The starting design was a nanobody (VHH) of 121 residues, modelled with all three complementarity-determining regions (CDRs) and part of its framework resting against an IrrE N-terminal-like domain-containing protein from Gamaleyavirus.

The target sequence, possibly a single domain of that protein, was: MKLNTSPYPVQLEVVHDWSTFSKKYKKAKGIEPEDGSKGITSLLPNGSVLIYAKDNDPITLVHELNHFCIYTFGLIGLPINDESSEAYCYYMDSLLNQVLKYEP

The starting nanobody was: QVQLVESGGGLVQAGGSLRLSCAASGFTSDIYWMRWYRQAPGKEREWVAAILSTSGTTYYADSVKGRFTISRDNAKNTVYLQMNSLKPEDTAVYYCNVLEVGGSLRQRDYWGQGTQVTVSA

The predicted pose of the binder on its target:
Amino acid sequence: MKLNTSPYPVQLEVVHDWSTFSKKYKKAKGIEPEDGSKGITSLLPNGSVLIYAKDNDPITLVHELNHFCIYTFGLIGLPINDESSEAYCYYMDSLLNQVLKYEP
Amino acid sequence: QVQLVESGGGLVQAGGSLRLSCAASGFTSDIYWMRWYRQAPGKEREWVAAILSTSGTTYYADSVKGRFTISRDNAKNTVYLQMNSLKPEDTAVYYCNVLEVGGSLRQRDYWGQGTQVTVSA
């Protein structure tokens, strides 16, 4: 599913099954992804981020979304410190809530 | 050995223009960001602009949108910052940066030595 990443510009899609992830990955990168992980976070050539979190496992999802949040803040020069901690935490909450409320 | 060499800094009057260049060599990743940062005296270093190696996707800090343009020459592995409508508040040392992005979005930064830009009133 494509997530709302506002207010930051980096685009994000999260998928929970390997078949969907490998198709999207191969379409974007032209090679097969390495199999065997519960979670993968990849920067695509168009500048968007693709996350695989097997079966939306909450621990895996939190791990991969933290990679995305840290990356996003670092890319656009937002600090991660005591003064920015609430912005980071609310952003992480927003992304996590979008995935965990998703029902097929 | 990774090297970043900036050039094109100088003194310019407010409302003027400058073009900065950064030549990059010696890194191995296919997907990376080339970025400009700046640091004014007594202030923290701040991000200015970024361009992606593969697609040429660009992002800008709000303070420079519409005035600055980042671009690159893939053949020369060189990034440019075209700075128009310069203001005294743009006075800073400008740093070239490469952000290599690996698996799980692991980041590795490389920094140039900086080039001075001074905008007089």

Residues were numbered sequentially along each chain, not by an antibody scheme. All structures and effects on binding were computed, and none was checked by experiment.

The binder's CDR3 placed Val101 and Leu105 against target Leu43 and Tyr71, with Ser104 beside target Thr41 and His67. In CDR1, Trp33 and Arg35 engaged the target helix bearing Tyr71, Gly74 and Leu75. CDR2 hydrogen-bonded to the target loop at Pro45 and Asn46, and framework Trp47 lay against target Ile76 and Gly77. A script chose the mutations, and each mutant was built from and compared with the best design so far, termed the incumbent.

The first mutant carried asparagine in place of Asp109, a CDR3 residue with no consistent target contact. It was predicted to be a better binder than the starting design and became the incumbent. Asn109 also stayed clear of the target, and binder Gln107 lost its hydrogen bond to the backbone of target Tyr71. A negative charge had been removed, but the contacts did not explain the gain.

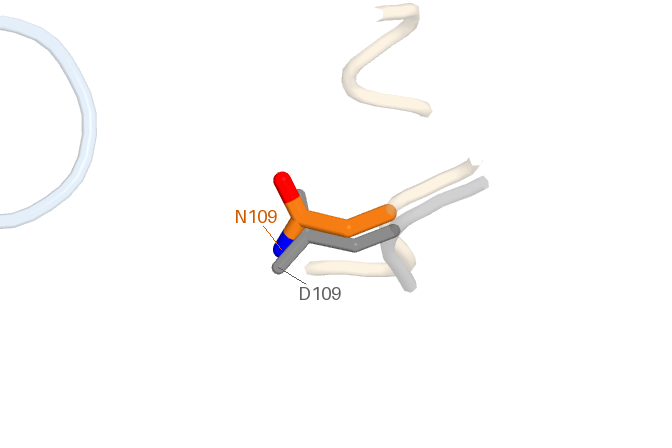
Asparagine in place of Asp109, with the old side chain gray and the new one orange; target residues, blue in the close-ups, were too distant to draw here. In every panel, a dashed line is a polar contact in that particular model; some don't hold up in repeat predictions, and the text doesn't count them.

Aspartate was next put in place of Ile31, which lay in CDR1 and touched target Leu43 and Pro45 in the incumbent. The computed verdict was that the change stabilized binding, and it was carried forward. Asp31 exchanged those nonpolar contacts for a salt bridge with target Lys29. A carboxylate plausibly suited the nearby lysine, although removing isoleucine could itself have helped.

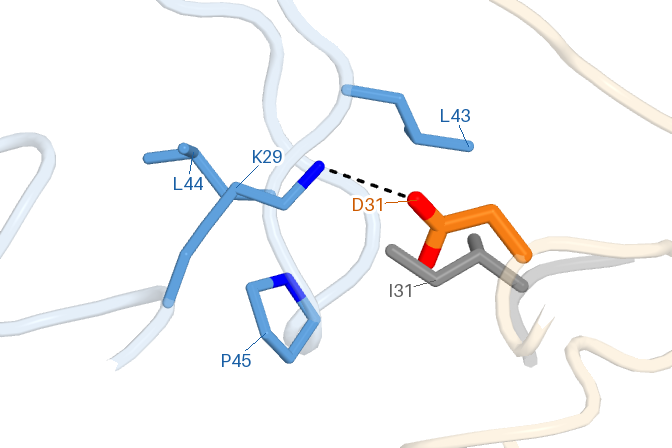
Aspartate in place of Ile31, with target Lys29, Leu43, Leu44 and Pro45.

In CDR3, isoleucine was tried in place of Val101, which rested on target Leu43 and Tyr71. Binding was predicted to persist essentially unchanged, and the incumbent stayed. Ile101 met the same residues, suggesting that the site had room for a slightly larger branched hydrocarbon but gained nothing from it.

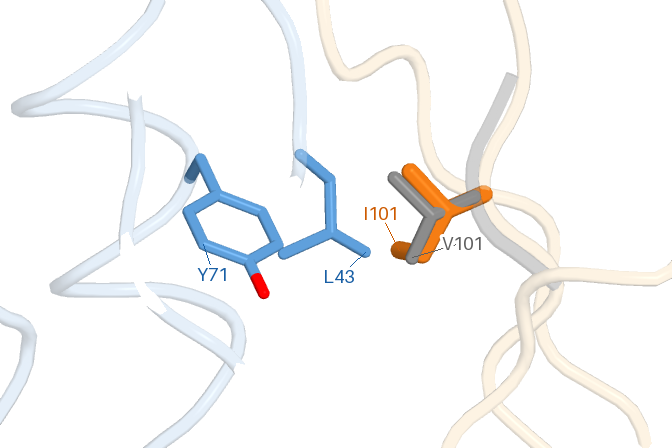
Isoleucine in place of Val101, with target Leu43 and Tyr71.

Another mutant had proline in place of Asp31, the salt-bridge partner of target Lys29. For predicted binding, the mutation was neutral, and aspartate was retained. Pro31 leaned on target Leu43 instead. Because an uncharged residue did about as well, the salt bridge alone seemed an insufficient explanation for the advantage of aspartate over isoleucine.

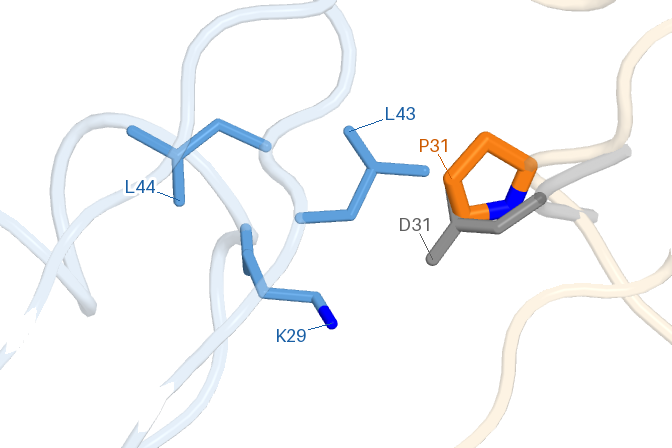
Proline in place of Asp31, with target Lys29, Leu43 and Leu44.

Asparagine was then tested in place of Val101, against target Leu43 and Tyr71. This mutant was predicted to be a far worse binder than the incumbent and was discarded. No reliable bound arrangement emerged. Given that isoleucine had been tolerated, the likely problem was polarity: an amide pays to shed water, and a hydrophobic surface offers few replacement hydrogen bonds.

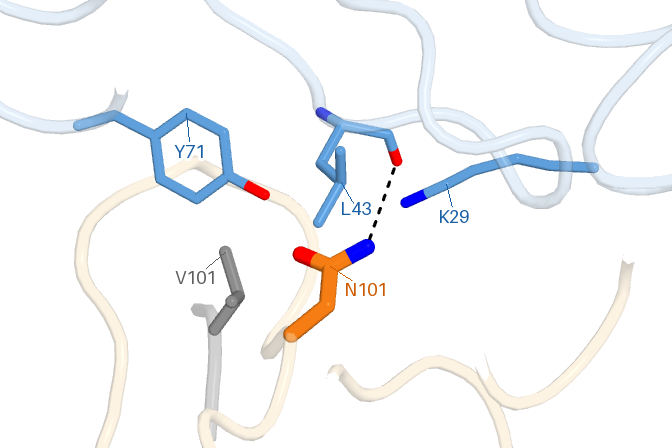
Asparagine in place of Val101, with target Lys29, Leu43 and Tyr71.

The next mutation put isoleucine in place of Leu105, the CDR3 residue nestled among target Thr41, Leu43, Val49 and Tyr71. It was computed to be strongly destabilizing for binding, and leucine stayed. The nanobody could not be placed on the target with confidence. Since these isomers share size and hydrophobic character, shape probably mattered: isoleucine branches nearer the backbone, which could have spoiled the fit or altered the loop.

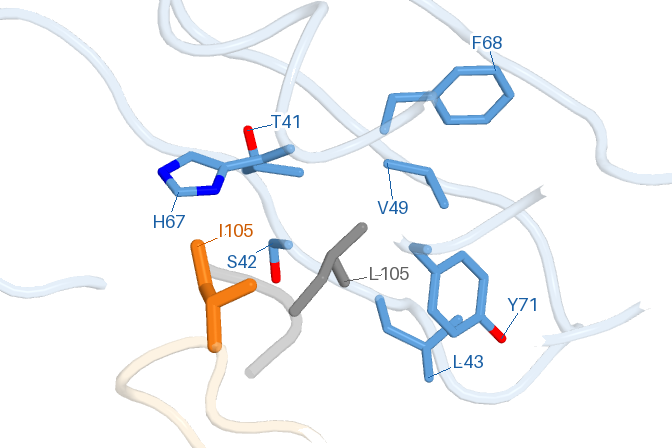
Isoleucine in place of Leu105, with target residues including Thr41, Leu43, Val49 and Tyr71.

A triple mutant combined tyrosine in place of Trp33, phenylalanine in place of Thr57 and isoleucine in place of Leu105. Trp33 had hydrogen-bonded to target Tyr71 and lain against Leu75, Thr57 in CDR2 had bonded to the backbone of target Asn46, and Leu105 had occupied the site just described. Modelled binding deteriorated sharply, and the mutant was dropped. It gave no dependable complex. Ile105 had been similarly damaging alone, so the other mutations could not be judged.

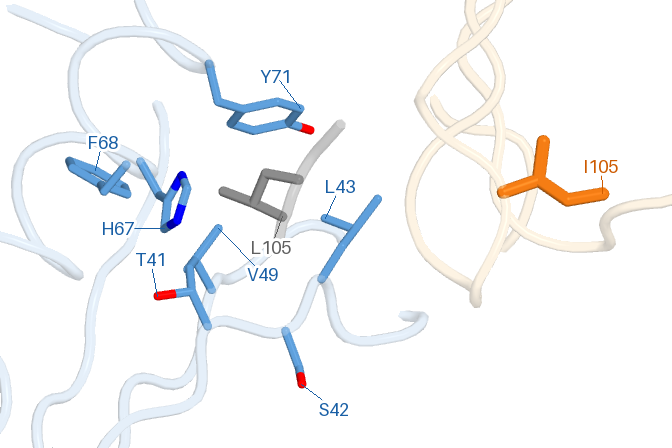
Isoleucine in place of Leu105 in the triple mutant, overlaid on the earlier pose near target Thr41, Leu43, Val49 and Tyr71.

Another combination had tyrosine in place of Trp33, lysine in place of Arg35 and tyrosine in place of Leu105. Trp33 and Leu105 had both touched target Tyr71, while Arg35 had hydrogen-bonded to the backbone of target Gly74 and Leu75. Together the mutations were highly detrimental to predicted binding and were not kept. The binding geometry was left uncertain. Crowding by Tyr105 or disrupted CDR1 hydrogen bonds could have contributed, but no cause was isolated.

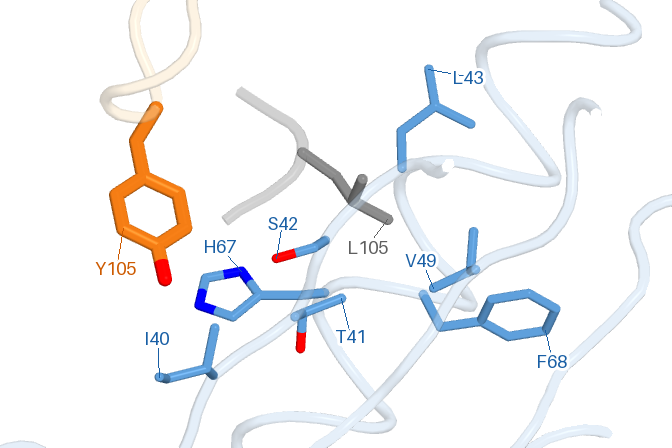
Tyrosine in place of Leu105, overlaid on the earlier pose near target Thr41, Leu43, Val49, His67 and Phe68.

The following mutant carried serine in place of Thr54, glycine in place of Ser55 and aspartate in place of Glu100. In CDR2, Thr54 had touched target Pro45 and bonded to its backbone, while Ser55 had shared a main-chain hydrogen bond with Pro45 and contacted Asn46. Glu100 in CDR3 had no persistent partner. The mutant was expected to be a worse binder than the incumbent, which remained. Ser54 preserved the threonine's interactions and Asp100 stayed unengaged, but Gly55 only grazed Pro45. A loosened CDR2 turn was one possible cause, though the glycine was not tested alone.

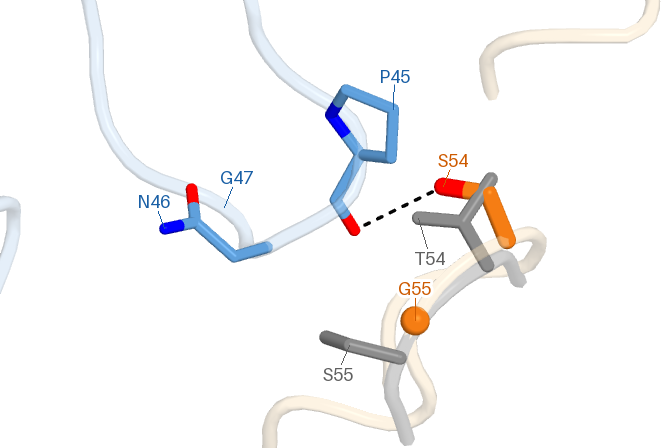
Serine in place of Thr54 and glycine in place of Ser55, with target Pro45, Asn46 and Gly47.

Isoleucine was introduced in place of Leu52, a CDR2 residue that lightly brushed the target from Leu43 through Gly47. The computed verdict was severe destabilization of binding, and the mutation was rejected. No trustworthy placement was found. Leucine's faint contacts did not explain so large an effect; branching next to the backbone may have disturbed the shape of CDR2.

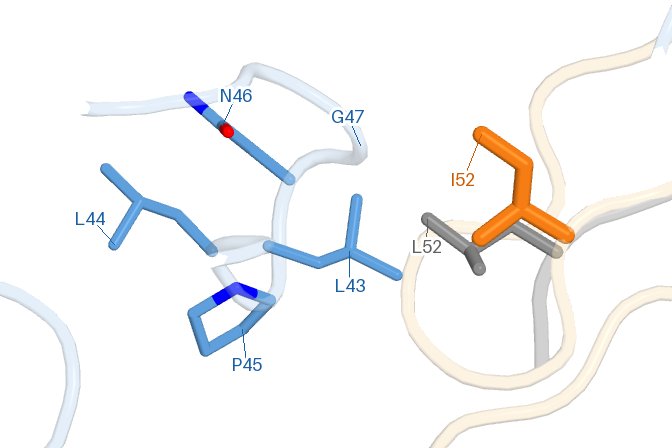
Isoleucine in place of Leu52, with target Leu43 through Gly47.

Next came isoleucine in place of Thr54, leucine in place of Ser55 and methionine in place of Val101. The threonine and serine had hydrogen-bonded to target Pro45, and the valine had covered target Leu43 and Tyr71. Binding was predicted to deteriorate greatly, leaving the incumbent as it was. No well-defined complex formed in the model. Bulky hydrocarbons may have suited the target loop's polar backbone poorly, or methionine may have been too long for its site; the effects were not separable.

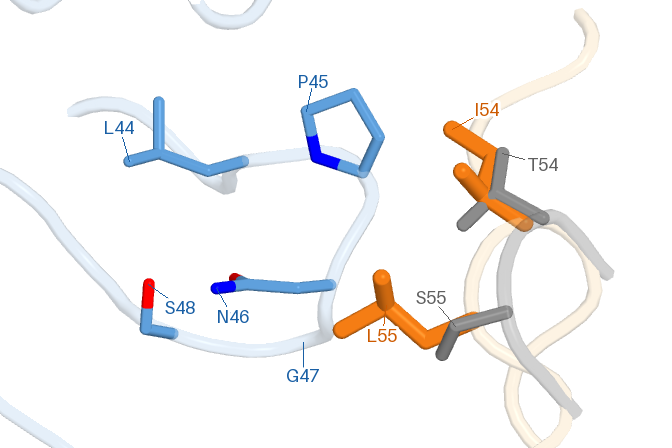
Isoleucine in place of Thr54 and leucine in place of Ser55, overlaid on the earlier pose beside target Leu44 through Ser48.

Arginine was put in place of Tyr59, whose ring extended from CDR2 onto target Pro9, Val10 and Leu75. For modelled binding, this was strongly detrimental, and tyrosine was kept. Arg59 still touched Pro9 and gained a hydrogen bond to its backbone, but no longer met Val10 or Leu75. The new bond apparently could not replace a broad aromatic face on this nonpolar patch.

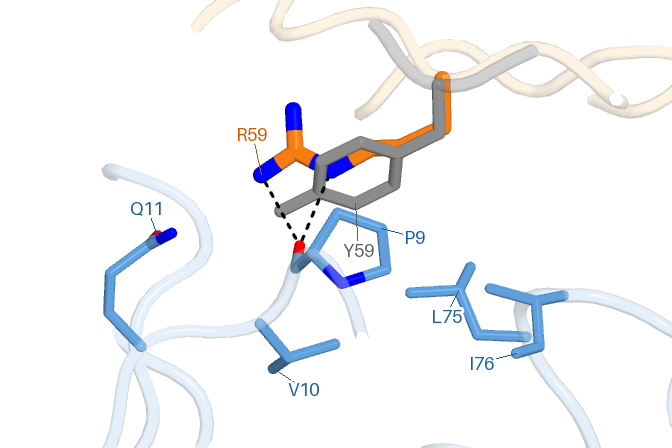
Arginine in place of Tyr59, with target Pro9, Val10, Gln11, Leu75 and Ile76.

In CDR1, glutamine was tried in place of Trp33, which bonded to target Tyr71 and lay against Leu75. The mutant was predicted to be a much poorer binder than the incumbent and was set aside. Its position on the target was unresolved. Glutamine can donate a hydrogen bond as tryptophan does, so the indole's large, rigid surface was probably important too.

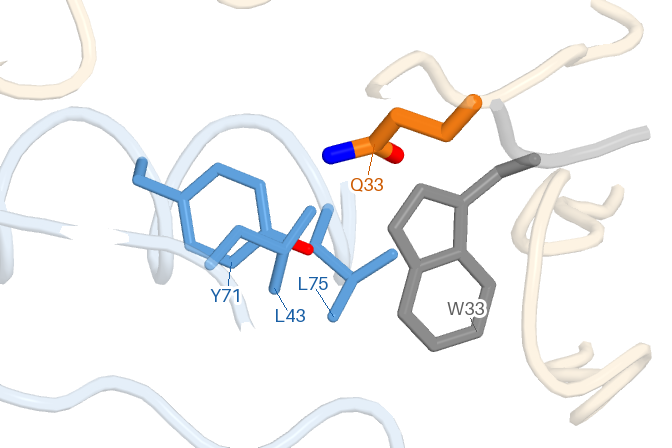
Glutamine in place of Trp33, with target Leu43, Tyr71 and Leu75.

Leucine was tested in place of Arg35, the CDR1 residue bonded to the backbone of target Gly74 and Leu75. The change was computed to destabilize binding and was not adopted. Leu35 made nonpolar contact with Leu75, but the hydrogen bonds were gone. Carbonyls near the end of a helix often lack partners, which probably favored a long hydrogen-bond donor here.

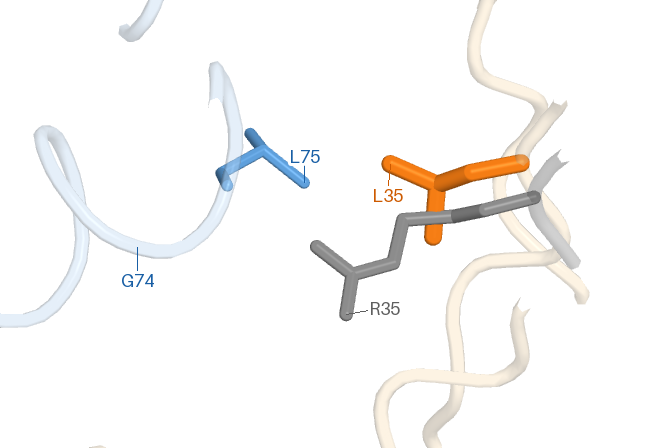
Leucine in place of Arg35, with target Gly74 and Leu75.

A further mutant combined aspartate in place of Gly56, leucine in place of Glu100 and leucine in place of Gln107. Neither Gly56 in CDR2 nor Glu100 in CDR3 had engaged the target steadily, whereas Gln107 in CDR3 had rested on target Tyr71. Binding was predicted to improve, and this mutant became the incumbent. Leu107 touched both Tyr71 and Gly74, while Asp56 and Leu100 found no lasting partners. Elsewhere, binder Leu52 settled against target Asn46, and binder Ser55 lost both its Asn46 contact and its main-chain bond with Pro45. Added hydrophobic cover on the target helix was a plausible contributor, but no single mutation could be credited.

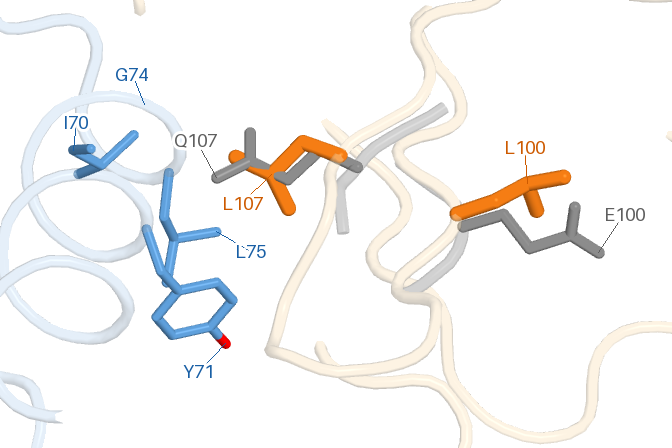
Leucine in place of both Gln107 and Glu100, with target Ile70, Tyr71, Gly74 and Leu75.

Glutamate was then put in place of Asp31, which in the new incumbent lay against target Leu43 without a salt bridge. For predicted binding, the mutation was neutral, and aspartate stayed. Glu31 reached target Lys29 and restored the ion pair, again suggesting that this interaction added little overall.

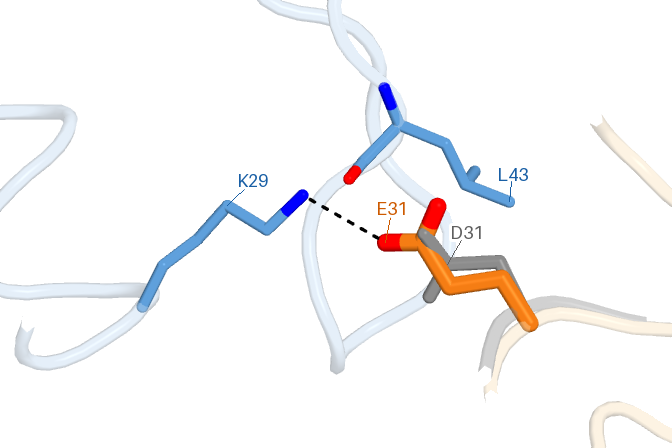
Glutamate in place of Asp31, with target Lys29 and Leu43.

In CDR3, threonine was introduced in place of Ser104, which touched target His67 and hydrogen-bonded to it through its own backbone. The mutant was modelled as a worse binder than the incumbent and was not retained. Thr104 kept both interactions, although binder Asp31 lost contact with target Leu43. The local contacts did not explain the decline; the added methyl may have strained the loop.

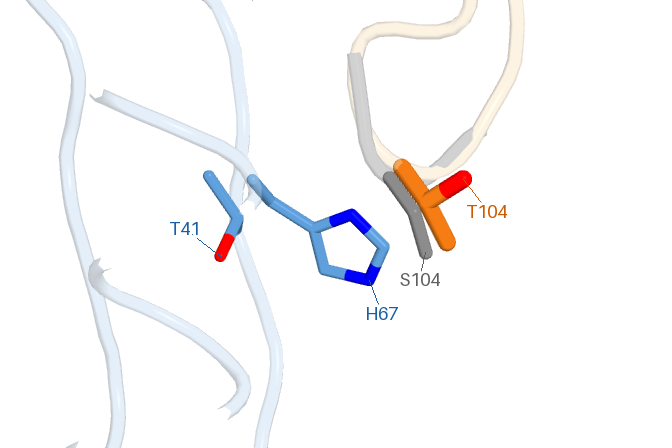
Threonine in place of Ser104, with target Thr41 and His67.

Methionine was tried in place of Trp33, the partner of target Tyr71 and Leu75. The computed verdict was a large destabilization of binding, and the incumbent stood. No convincing bound structure was obtained. Taken with the glutamine mutant, this suggested that neither a flexible hydrophobic chain nor a polar donor could stand in for the indole, which offered a flat surface and a hydrogen bond together.

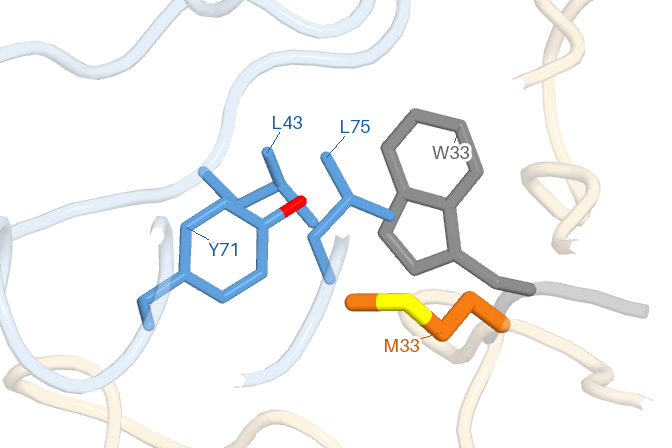
Methionine in place of Trp33, with target Leu43, Tyr71 and Leu75.

The best design overall carried aspartate in place of Ile31 and Gly56, leucine in place of Glu100 and Gln107, and asparagine in place of Asp109. It was predicted to bind far better than the starting nanobody, with a confidently modelled interface.

Its sequence was: QVQLVESGGGLVQAGGSLRLSCAASGFTSDDYWMRWYRQAPGKEREWVAAILSTSDTTYYADSVKGRFTISRDNAKNTVYLQMNSLKPEDTAVYYCNVLLVGGSLRLRNYWGQGTQVTVSA

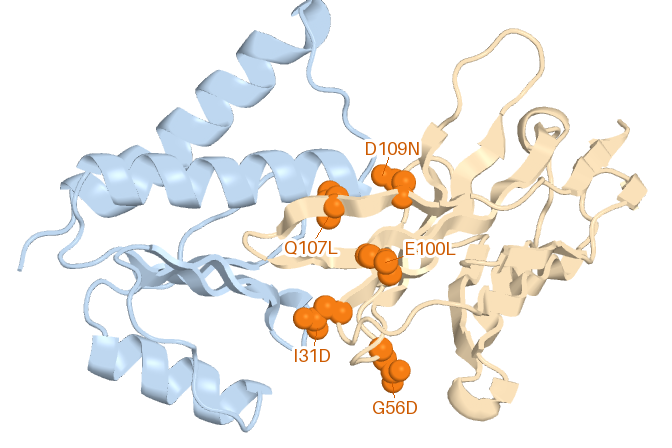
The final complex, with the target pale blue, the binder pale orange and side chains differing from the start as orange spheres.

Overall, the predictions favored a binder that covered target Leu43, Tyr71 and Leu75 with closely fitted hydrophobic side chains and supplied hydrogen bonds to the neighboring backbone. On the binder, the interface relied on the indole of Trp33, the long donor side chain of Arg35, the aromatic ring of Tyr59, valine or isoleucine at position 101, and leucine at 105. Leucine was also preferred at 52 and serine at 104. Small polar residues at 54 and 55 and leucine at 107 were supported only by combined mutations. Position 31 accepted aspartate, glutamate or proline, and asparagine was favored over aspartate at 109 without any steady contact. The predictions argued against added branching near the backbone at 52, 104 or 105, an amide at 101, arginine at 59, leucine at 35, and giving up the tryptophan at 33.